User: A serine on a strand of the target offers its backbone to an antibody loop, beside a patch of hydrophobic helix residues. The target is a DUF1161 domain-containing protein from Pseudomonas: MIVAGNALAAPKACEDLKAEIEAKIQAQGVTSYTLEIISAEEAKSQDPAMIVGSCNFGRMKIIYQKNDR

The starting antibody Fv is: VH: EVQLVESGGGLVQPGGSLRLSCAASGFILILLLIHWVRQAPGKGLEWVASILAFGNEISYADSVKGRFTISADTSKNTAYLQMNSLRAEDTAVYYCARGGGYDYDGPISQTMHYWGQGTLVTVSS VL: DIQMTQSPSSLSASVGDRVTITCRASQSIYDDLAWYQQKPGKAPKLLIYSADNLQSGVPSRFSGSRSGTDFTLTISSLQPEDFATYYCQQALETPATFGQGTKVEIK

Here is the predicted structure of the unmutated complex.
């Protein structure tokens, strides 16, 4: 189920990086998490510890959060 | 919360070997740059080695190349520093530290955002 | 390799003083400089990253600035808990390199 977000599709490099990261998370047995591509501007309001990747020439960040459900 | 816990330090004779461990919690270790930094008694900080297992990126200080090997074990969320052919000048507290994640377009920042408590390695006759 | 020259190597100051520590890179590192605080027997703690960004939880009396290859850490009003050794580090490339440290002592 692939749906373009808020009128902005993430660059292919970001989706590829996210997919690789997600595979590693799942291989670790982590089952409850979120992994999102967000703008660098939006990332400023996030805990820097959550940033696990950067793409689109630094304009996008990949944010990991382990959920507690 | 991000935590790094070093272990494996101790007293060893010159020419000996030790393996240090850096156990990570609160993040997936292989996704982030992991550094080993040492501090000899009364001295400053010296970078030793780094690994980003996700990107297959490994680097060593010239002073340890060929003697030390950094690695990561995904199943244990742990990084290691295998230290061989130890010398008196390797005596130090060894810290592991967490850096940034993979950067698709540029160099990975070497800033060390989180540090463990350190483990002491003493190389003495 | 990029060398980091830090000054002074030590200083004494009173509570309330403004303290300035400088660090010079041997070549351009853009804004890729970090400042660390280390108290005796403890691990270093990140204060400033990317030259002038405060790490989460660091008091606002700490600030960083850059002019070319010269970088400054400022403590606007020294507190008793700021008694420590401070290190700069270039974060552009490996080998990661640190300044030799500045020991701040309370007068």
């Amino acid at each position: 189920m692939i749906v373009a977000g808020n009128a902005l599709a993430a660059p292919k490099a970001c989706e590829d990086l996210k997919a690789e990261i997600e595979a590693k998370i799942q291989a670790q047995g982590v089952t409850s998490y979120t992994l999102e591509i967000i703008s660098a501007e939006e990332a400023k309001s996030q805990d820097p510890a959550m940033i696990v990747g950067s793409c689109n020439f630094g304009r996008m960040k990949i944010i990991y959060q382990k959920n507690d459900r | 919360e991000v935590q790094l816990v070093e272990s494996g330090g101790g007293l060893v004779q010159p020419g000996g070997s030790l393996r240090l461990s850096c156990a990570a919690s609160g993040f997936i270790l292989i996704l982030l740059l992991i550094h080993w930094v040492r501090q000899a008694p009364g001295k400053g900080l010296e970078w030793v080695a780094s690994i980003l297992a996700f990107g297959n990126e490994i680097s060593y200080a010239d002073s340890v190349k060929g003697r030390f090997t950094i690695s990561a074990d995904t199943s244990k969320n742990t990084a290691y520093l295998q230290m061989n052919s130890l010398r008196a000048e390797d005596t130090a507290v060894y810290y592991c530290a967490r850096g940034g994640g993979y950067d698709y377009d540029g160099p990975i920042s070497q800033t060390m955002h989180y540090w463990g408590q350190g483990t002491l390695v003493t190389v003495s006759s | 390799d990029i060398q980091m020259t830090q000054s002074p190597s030590s200083l004494s100051a009173s509570v309330g003083d403004r303290v300035t520590i400088t660090c010079r890179a041997s070549q351009s590192i853009y804004d890729d400089l970090a400042w660390y605080q280390q108290k005796p027997g403890k691990a270093p703690k990140l204060l400033i990253y990317s030259a002038d960004n405060l790490q989460s939880g660091v008091p606002s009396r700490f600030s960083g600035s850059r002019s070319g290859t010269d970088f400054t850490l400022t403590i606007s009003s020294l507190q008793p808990e700021d008694f420590a050794t401070y290190y700069c580090q270039q974060a552009l490339e490996t080998p990661a390199t640190f300044g030799q440290g500045t020991k701040v002592e309370i007068k």

How should I read the results?

Model: All structures and binding effects here are computed, and only experiments could confirm them. Numbering is sequential along each chain, rather than an antibody scheme. Each candidate is built on and compared with the incumbent, the best design so far.

User: What does heavy-chain Arg98Leu/Asp105Tyr do?

Model: Both sit in CDR-H3. Arg98 hydrogen-bonds to the backbone of target Ala49, and Asp105 to that of target Asn56 and Phe57. The candidate is predicted to be severely damaging. No reliable binding arrangement emerges, perhaps because those polar anchors are gone, though neither change can be blamed individually.

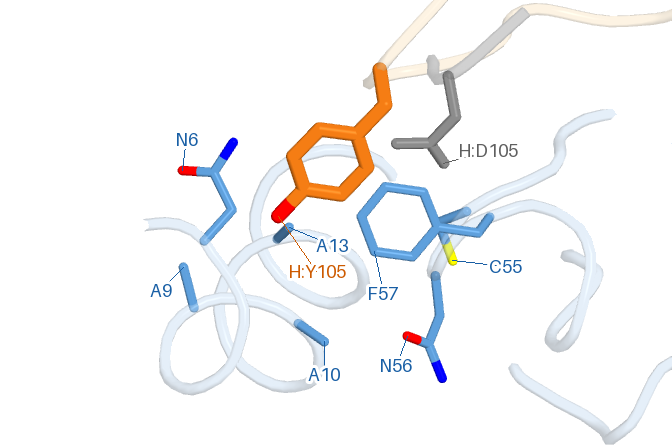
Heavy-chain Asp105Tyr near target Cys55, Asn56 and Phe57, with the old side chain gray, the new one orange and target residues blue. Throughout, dashed lines are the polar contacts of just the one model drawn; a bond that most other predictions lack is treated as absent in the text.

User: And heavy-chain Gly101Pro?

Model: This CDR-H3 glycine only grazes target Val52. Predicted binding is improved, and the candidate becomes the incumbent. Proline lies against target Ile51, Val52 and Gly53. Its ring probably adds nonpolar contact while stiffening the loop just before heavy-chain Tyr102 and Tyr104, whose backbones pair with target Ser54.

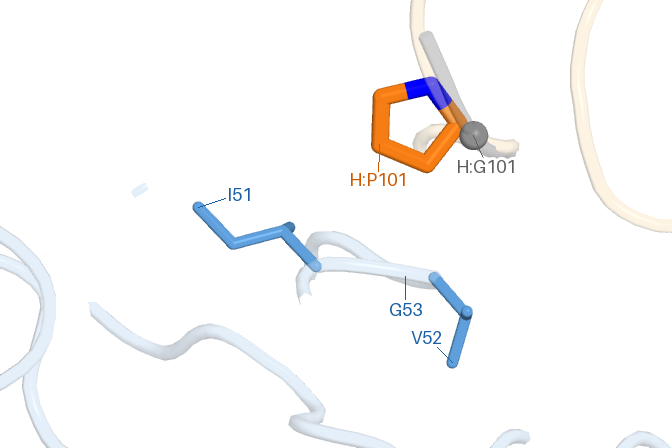
Heavy-chain Gly101Pro with target Ile51, Val52 and Gly53.

User: What about heavy-chain Ile30Val, in CDR-H1?

Model: Isoleucine rests against Lys24 on a target helix. The change is predicted to be tolerated, with no clear gain, so the incumbent stays. Valine just brushes target Gln28, suggesting that isoleucine's extra carbon contributes little.

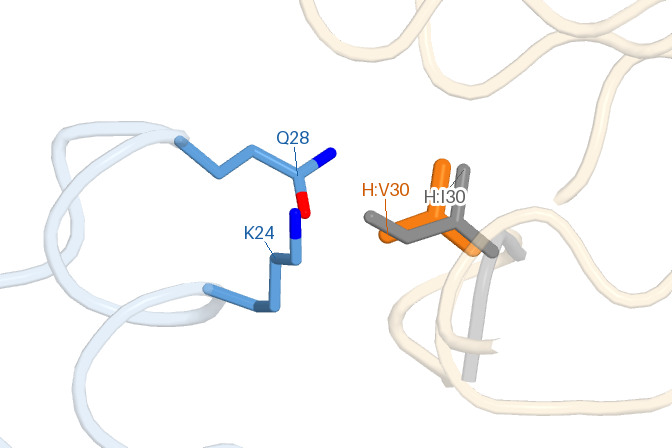
Heavy-chain Ile30Val with target Lys24 and Gln28.

User: How does heavy-chain Arg98Phe/Asp105Ile fare?

Model: Arg98 holds the backbone of target Ala49, while Asp105 touches and hydrogen-bonds to target Asn56 and Phe57. Computed binding goes down sharply. The model finds no dependable placement for the antibody. Neither new side chain can form hydrogen bonds, a plausible cause, but their effects remain entangled.

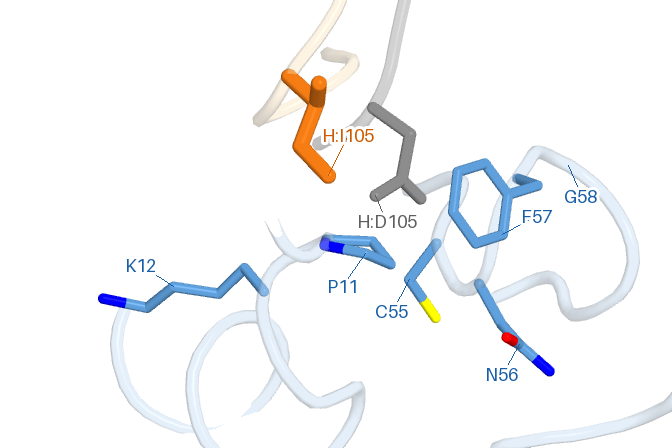
Heavy-chain Asp105Ile near target Cys55, Asn56, Phe57 and Gly58.

User: What happens with heavy-chain Ile28Thr?

Model: This CDR-H1 isoleucine nestles against target Ile25, Gln28 and Tyr64. The change is predicted to destabilize the complex greatly, leaving the binding geometry uncertain. Threonine is smaller and carries a hydroxyl, which probably suits this mostly hydrophobic patch poorly.

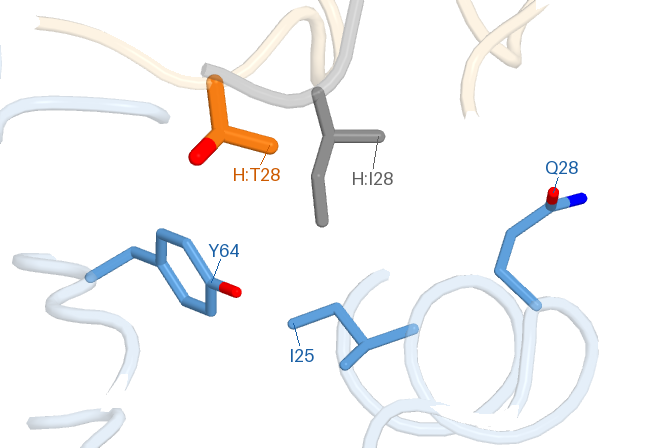
Heavy-chain Ile28Thr with target Ile25, Gln28 and Tyr64.

User: And heavy-chain Tyr104Thr/Tyr114His?

Model: Tyr104 touches target Ala13, Leu17 and Cys55 and pairs with the Ser54 backbone; Tyr114, at the end of CDR-H3, leans on target Ala49. Predicted binding is essentially unchanged, and the incumbent stays. Threonine keeps all but the Ala13 contact, while histidine hardly reaches Ala49. Small losses may be offset elsewhere: heavy-chain Asp103 gains a hydrogen bond to target Ser54, and heavy-chain His113 and light-chain Tyr49 meet target Pro48.

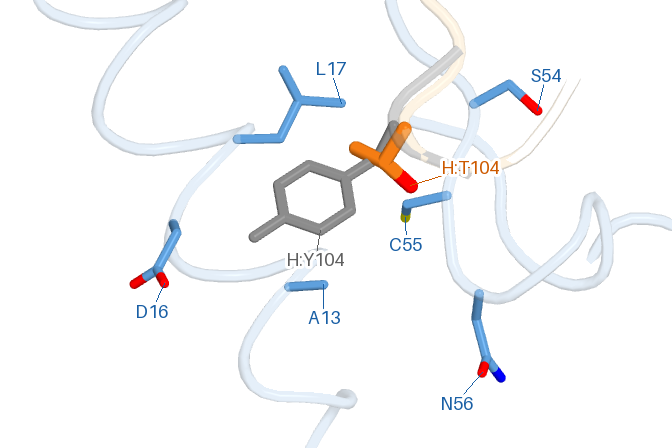
Heavy-chain Tyr104Thr with target Ala13, Leu17, Ser54 and Cys55.

User: What does light-chain Tyr30Ser do?

Model: This CDR-L1 tyrosine has no lasting contact with the target. The change is predicted to be tolerated but is not kept. Serine makes no stable contact either, so the position appears to lie outside the interface.

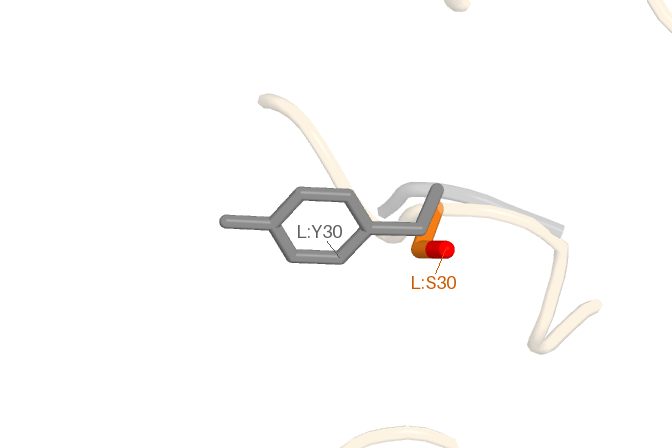
Light-chain Tyr30Ser, with no target residue close enough to draw.

User: What about heavy-chain Ile28Leu?

Model: Isoleucine sits against target Ile25, Gln28 and Tyr64. The change is predicted to be advantageous, giving a new incumbent. Leucine retains Ile25 and Tyr64 and reaches target Val30, while heavy-chain Leu31 gains contact with Ile25 and heavy-chain Thr74 hydrogen-bonds to Gln28. Branching farther from the backbone probably fits this patch better while keeping it nonpolar.

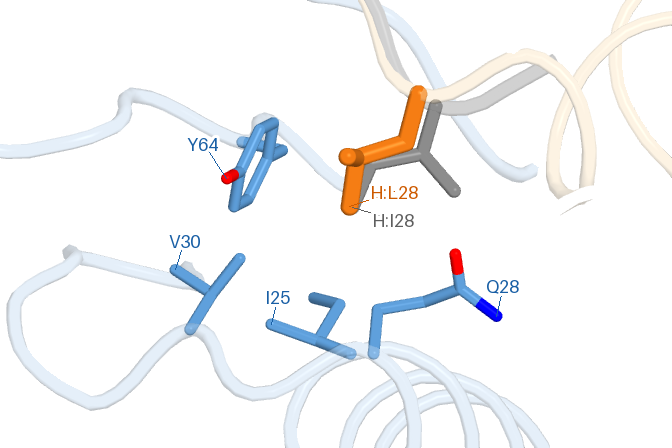
Heavy-chain Ile28Leu with target Ile25, Gln28, Val30 and Tyr64.

User: And heavy-chain Pro101Leu?

Model: Proline covers target Ile51, Val52 and Gly53. Predicted binding is greatly reduced. Leucine touches the same residues, so the contacts do not explain the drop. It may lack proline's restraint on the loop while being too bulky for a spot that also accepts glycine.

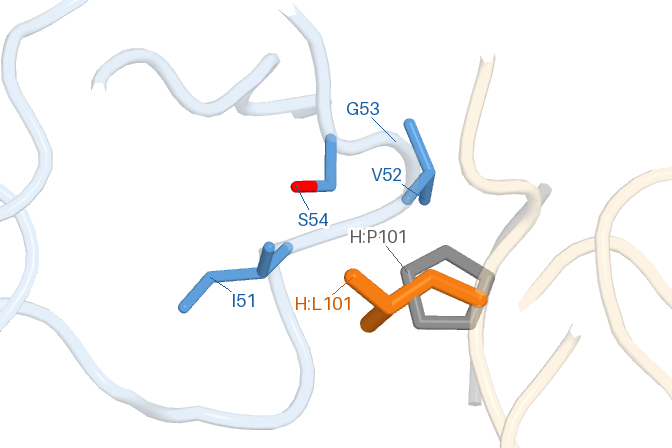
Heavy-chain Pro101Leu with target Ile51, Val52, Gly53 and Ser54.

User: How does heavy-chain Leu31Tyr fare?

Model: This CDR-H1 leucine bridges helix and strand, touching target Ile21, Ile25 and Val52. The change is predicted to be highly damaging. Tyrosine lies instead against target Leu17, Ile21 and Lys24, and heavy-chain Phe54, in CDR-H2, loses target Glu20 and Ile21. The larger ring seems to crowd its neighbor, and contacts gained elsewhere do not compensate.

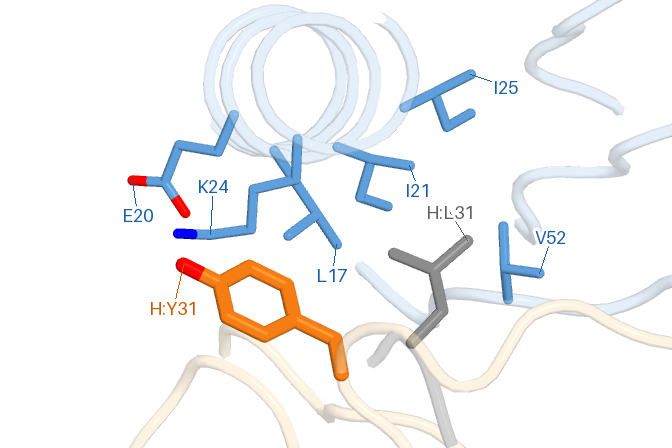
Heavy-chain Leu31Tyr with target Leu17, Ile21, Lys24, Ile25 and Val52.

User: What happens with heavy-chain Asp103His?

Model: This CDR-H3 aspartate lies against target Ser54. Computed binding goes down, so the incumbent stays. Histidine keeps that contact and adds target Phe57, but heavy-chain Asp105 no longer rests against target Asn56. The ring may disturb how the loop settles.

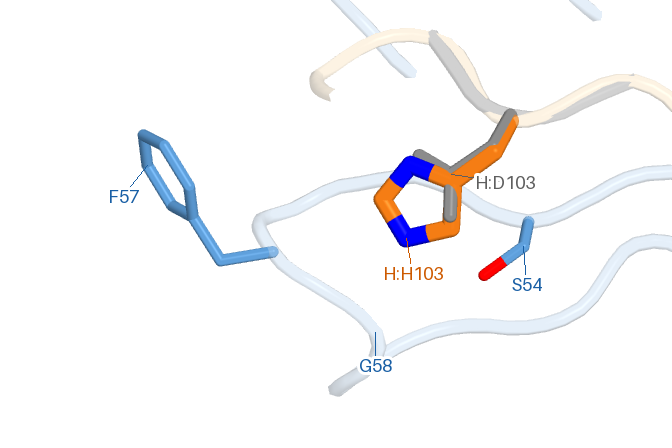
Heavy-chain Asp103His with target Ser54, Phe57 and Gly58.

User: What about heavy-chain Ile30Val with light-chain Gln55Phe?

Model: Ile30 touches target Lys24 and Gln28, while Gln55, in CDR-L2, has no persistent partner on the target. The pair is predicted to stabilize the complex and becomes the incumbent. Valine keeps both contacts, and phenylalanine and neighboring light-chain Ser56 now meet target Pro48. Aromatic rings stack well on proline, and Ile30Val was neutral earlier, so phenylalanine is the likelier contributor, though it is not tested alone.

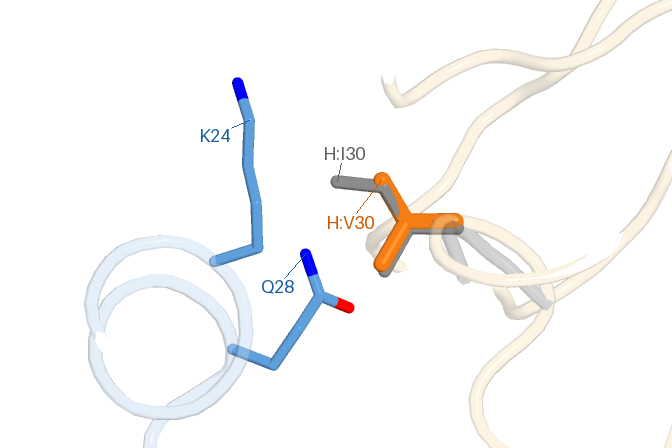
Heavy-chain Ile30Val with target Lys24 and Gln28.

User: And heavy-chain Arg98Gly?

Model: Arginine touches target Ala49 and hydrogen-bonds to its backbone. Predicted binding is strongly reduced. Glycine loses hold of the target, the antibody shifts, and heavy-chain Leu31 separates from target Ile21 and Lys24. This single change suggests that arginine helps position the whole interface, consistent with both earlier candidates that replace it.

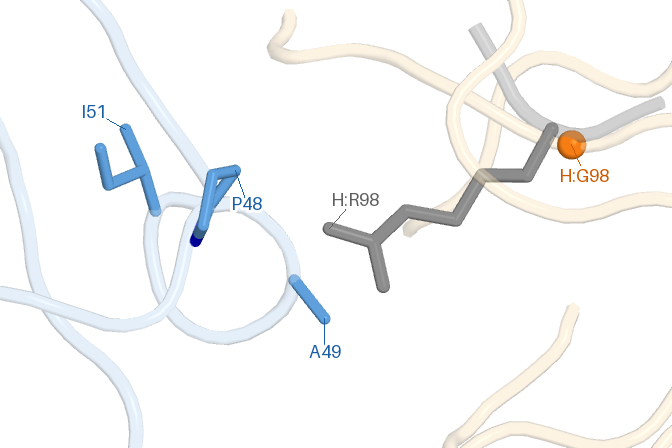
Heavy-chain Arg98Gly with target Pro48, Ala49 and Ile51.

User: What does light-chain Asp52Ser do?

Model: This CDR-L2 aspartate does not consistently touch the target. Computed binding stays level, and the incumbent remains. Serine is equally uninvolved, so the charge here seems to matter little.

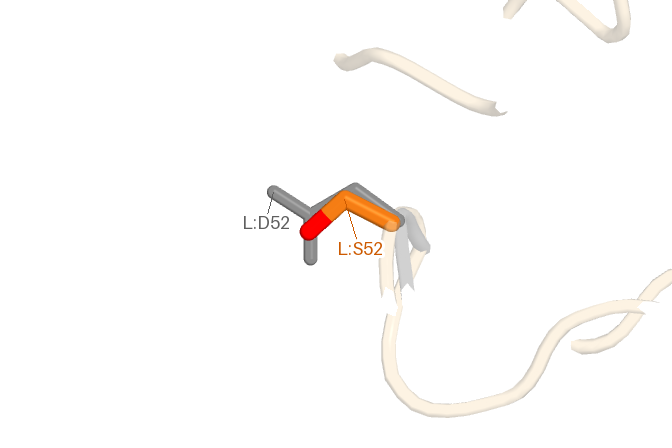
Light-chain Asp52Ser, with no target residue near enough to show.

User: How about heavy-chain Tyr104Val?

Model: Tyrosine contacts target Ala13, Leu17 and Cys55, with backbone pairing to Ser54. The change is predicted to be tolerated, without displacing the incumbent. Like threonine, valine gives up Ala13 but keeps the rest. The backbone bond and nearby packing probably matter more than the aromatic ring.

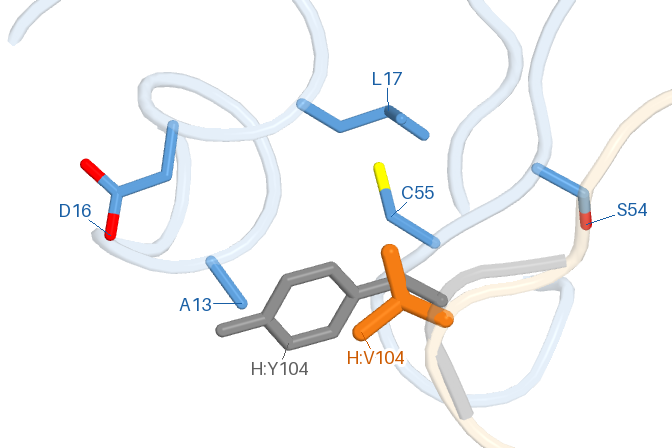
Heavy-chain Tyr104Val with target Ala13, Leu17, Ser54 and Cys55.

User: And light-chain Asn53Glu?

Model: This CDR-L2 asparagine only skims target Lys44. Predicted binding is about unchanged, so the change is not carried forward. Glutamate does form a salt bridge with Lys44, but at the rim of an interface such a bond may only repay the cost of displacing water.

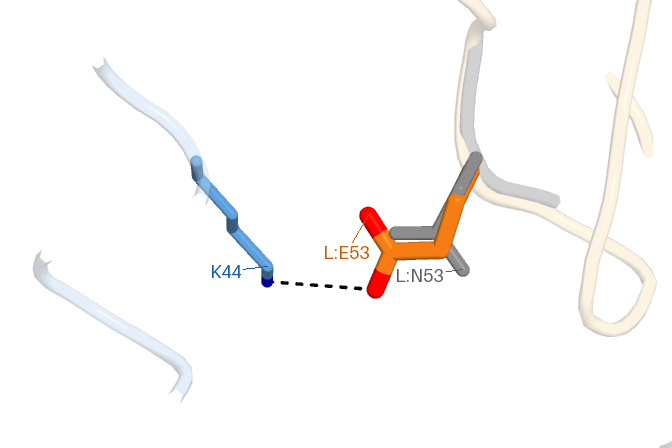
Light-chain Asn53Glu with target Lys44.

User: What happens with heavy-chain Leu28Ile?

Model: Leucine now touches target Ile25, Gln28, Val30 and Tyr64. The reversal is predicted to destabilize the complex. Isoleucine misses target Val30, and heavy-chain Val30 loses target Gln28. This supports the idea that shape matters here even between side chains of equal size.

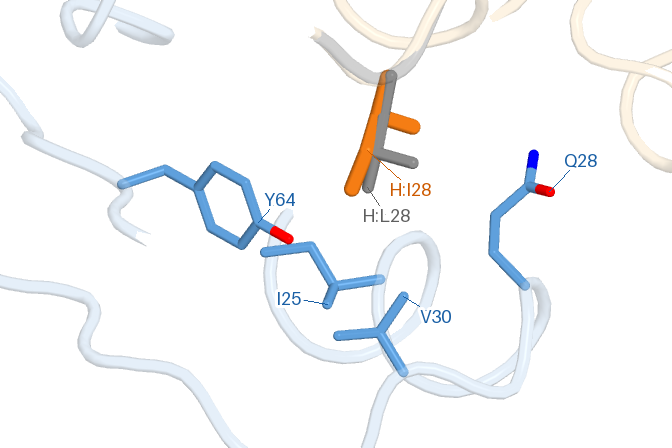
Heavy-chain Leu28Ile with target Ile25, Gln28, Val30 and Tyr64.

User: What about heavy-chain Tyr114Lys?

Model: In the incumbent, tyrosine rests on target Ala49 and hydrogen-bonds to its backbone. Computed binding goes down steeply. Lysine forms no lasting contact, and light-chain Ser56 loses target Pro48. Since histidine was tolerated in an earlier pair, a ring may support this corner in a way that a flexible, charged chain cannot.

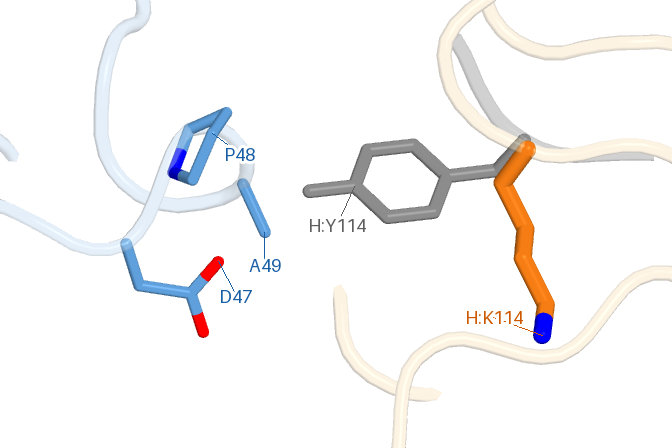
Heavy-chain Tyr114Lys with target Asp47, Pro48 and Ala49.

User: Which design is best overall?

Model: It carries heavy-chain Ile28Leu/Ile30Val/Gly101Pro and light-chain Gln55Phe. Its predicted binding is greatly improved over the start, and its interface is modelled with confidence: VH: EVQLVESGGGLVQPGGSLRLSCAASGFLLVLLLIHWVRQAPGKGLEWVASILAFGNEISYADSVKGRFTISADTSKNTAYLQMNSLRAEDTAVYYCARGGPYDYDGPISQTMHYWGQGTLVTVSS VL: DIQMTQSPSSLSASVGDRVTITCRASQSIYDDLAWYQQKPGKAPKLLIYSADNLFSGVPSRFSGSRSGTDFTLTISSLQPEDFATYYCQQALETPATFGQGTKVEIK

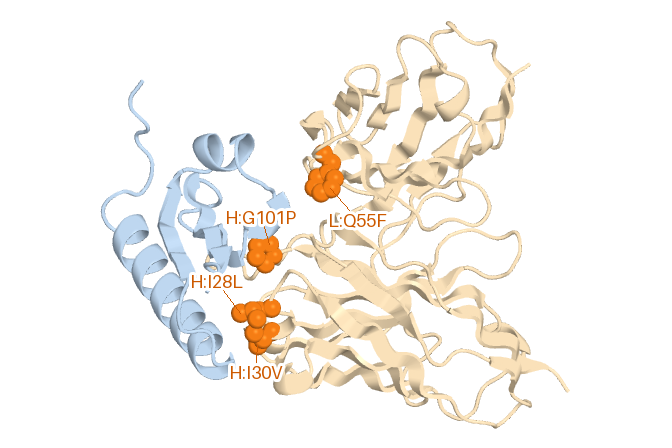
The final complex, with the target pale blue, the binder pale orange and side chains that differ from the start as orange spheres.

User: What does this target want from a binder?

Model: The predictions favor well-fitted hydrophobic side chains along the helix: heavy-chain Leu28 against target Ile25, Val30 and Tyr64, and heavy-chain Leu31 against target Ile21, Ile25 and Val52, leaving room for heavy-chain Phe54. Along the strand they favor heavy-chain Pro101, followed by a loop whose backbone pairs with target Ser54. Heavy-chain Asp103 is preferred to histidine, whereas position 104 accepts smaller side chains. Heavy-chain Asp105 bonds to the backbone of target Asn56 and Phe57, though its value is never isolated.

Around target Pro48 and Ala49, they favor heavy-chain Arg98, a ring at heavy-chain 114 and probably phenylalanine at light-chain 55. They argue against removing that arginine, or placing threonine at 28, tyrosine at 31, leucine at 101 or lysine at 114 in the heavy chain. The changes tried at light-chain 30, 52 and 53 offer no predicted gain, even with a new salt bridge.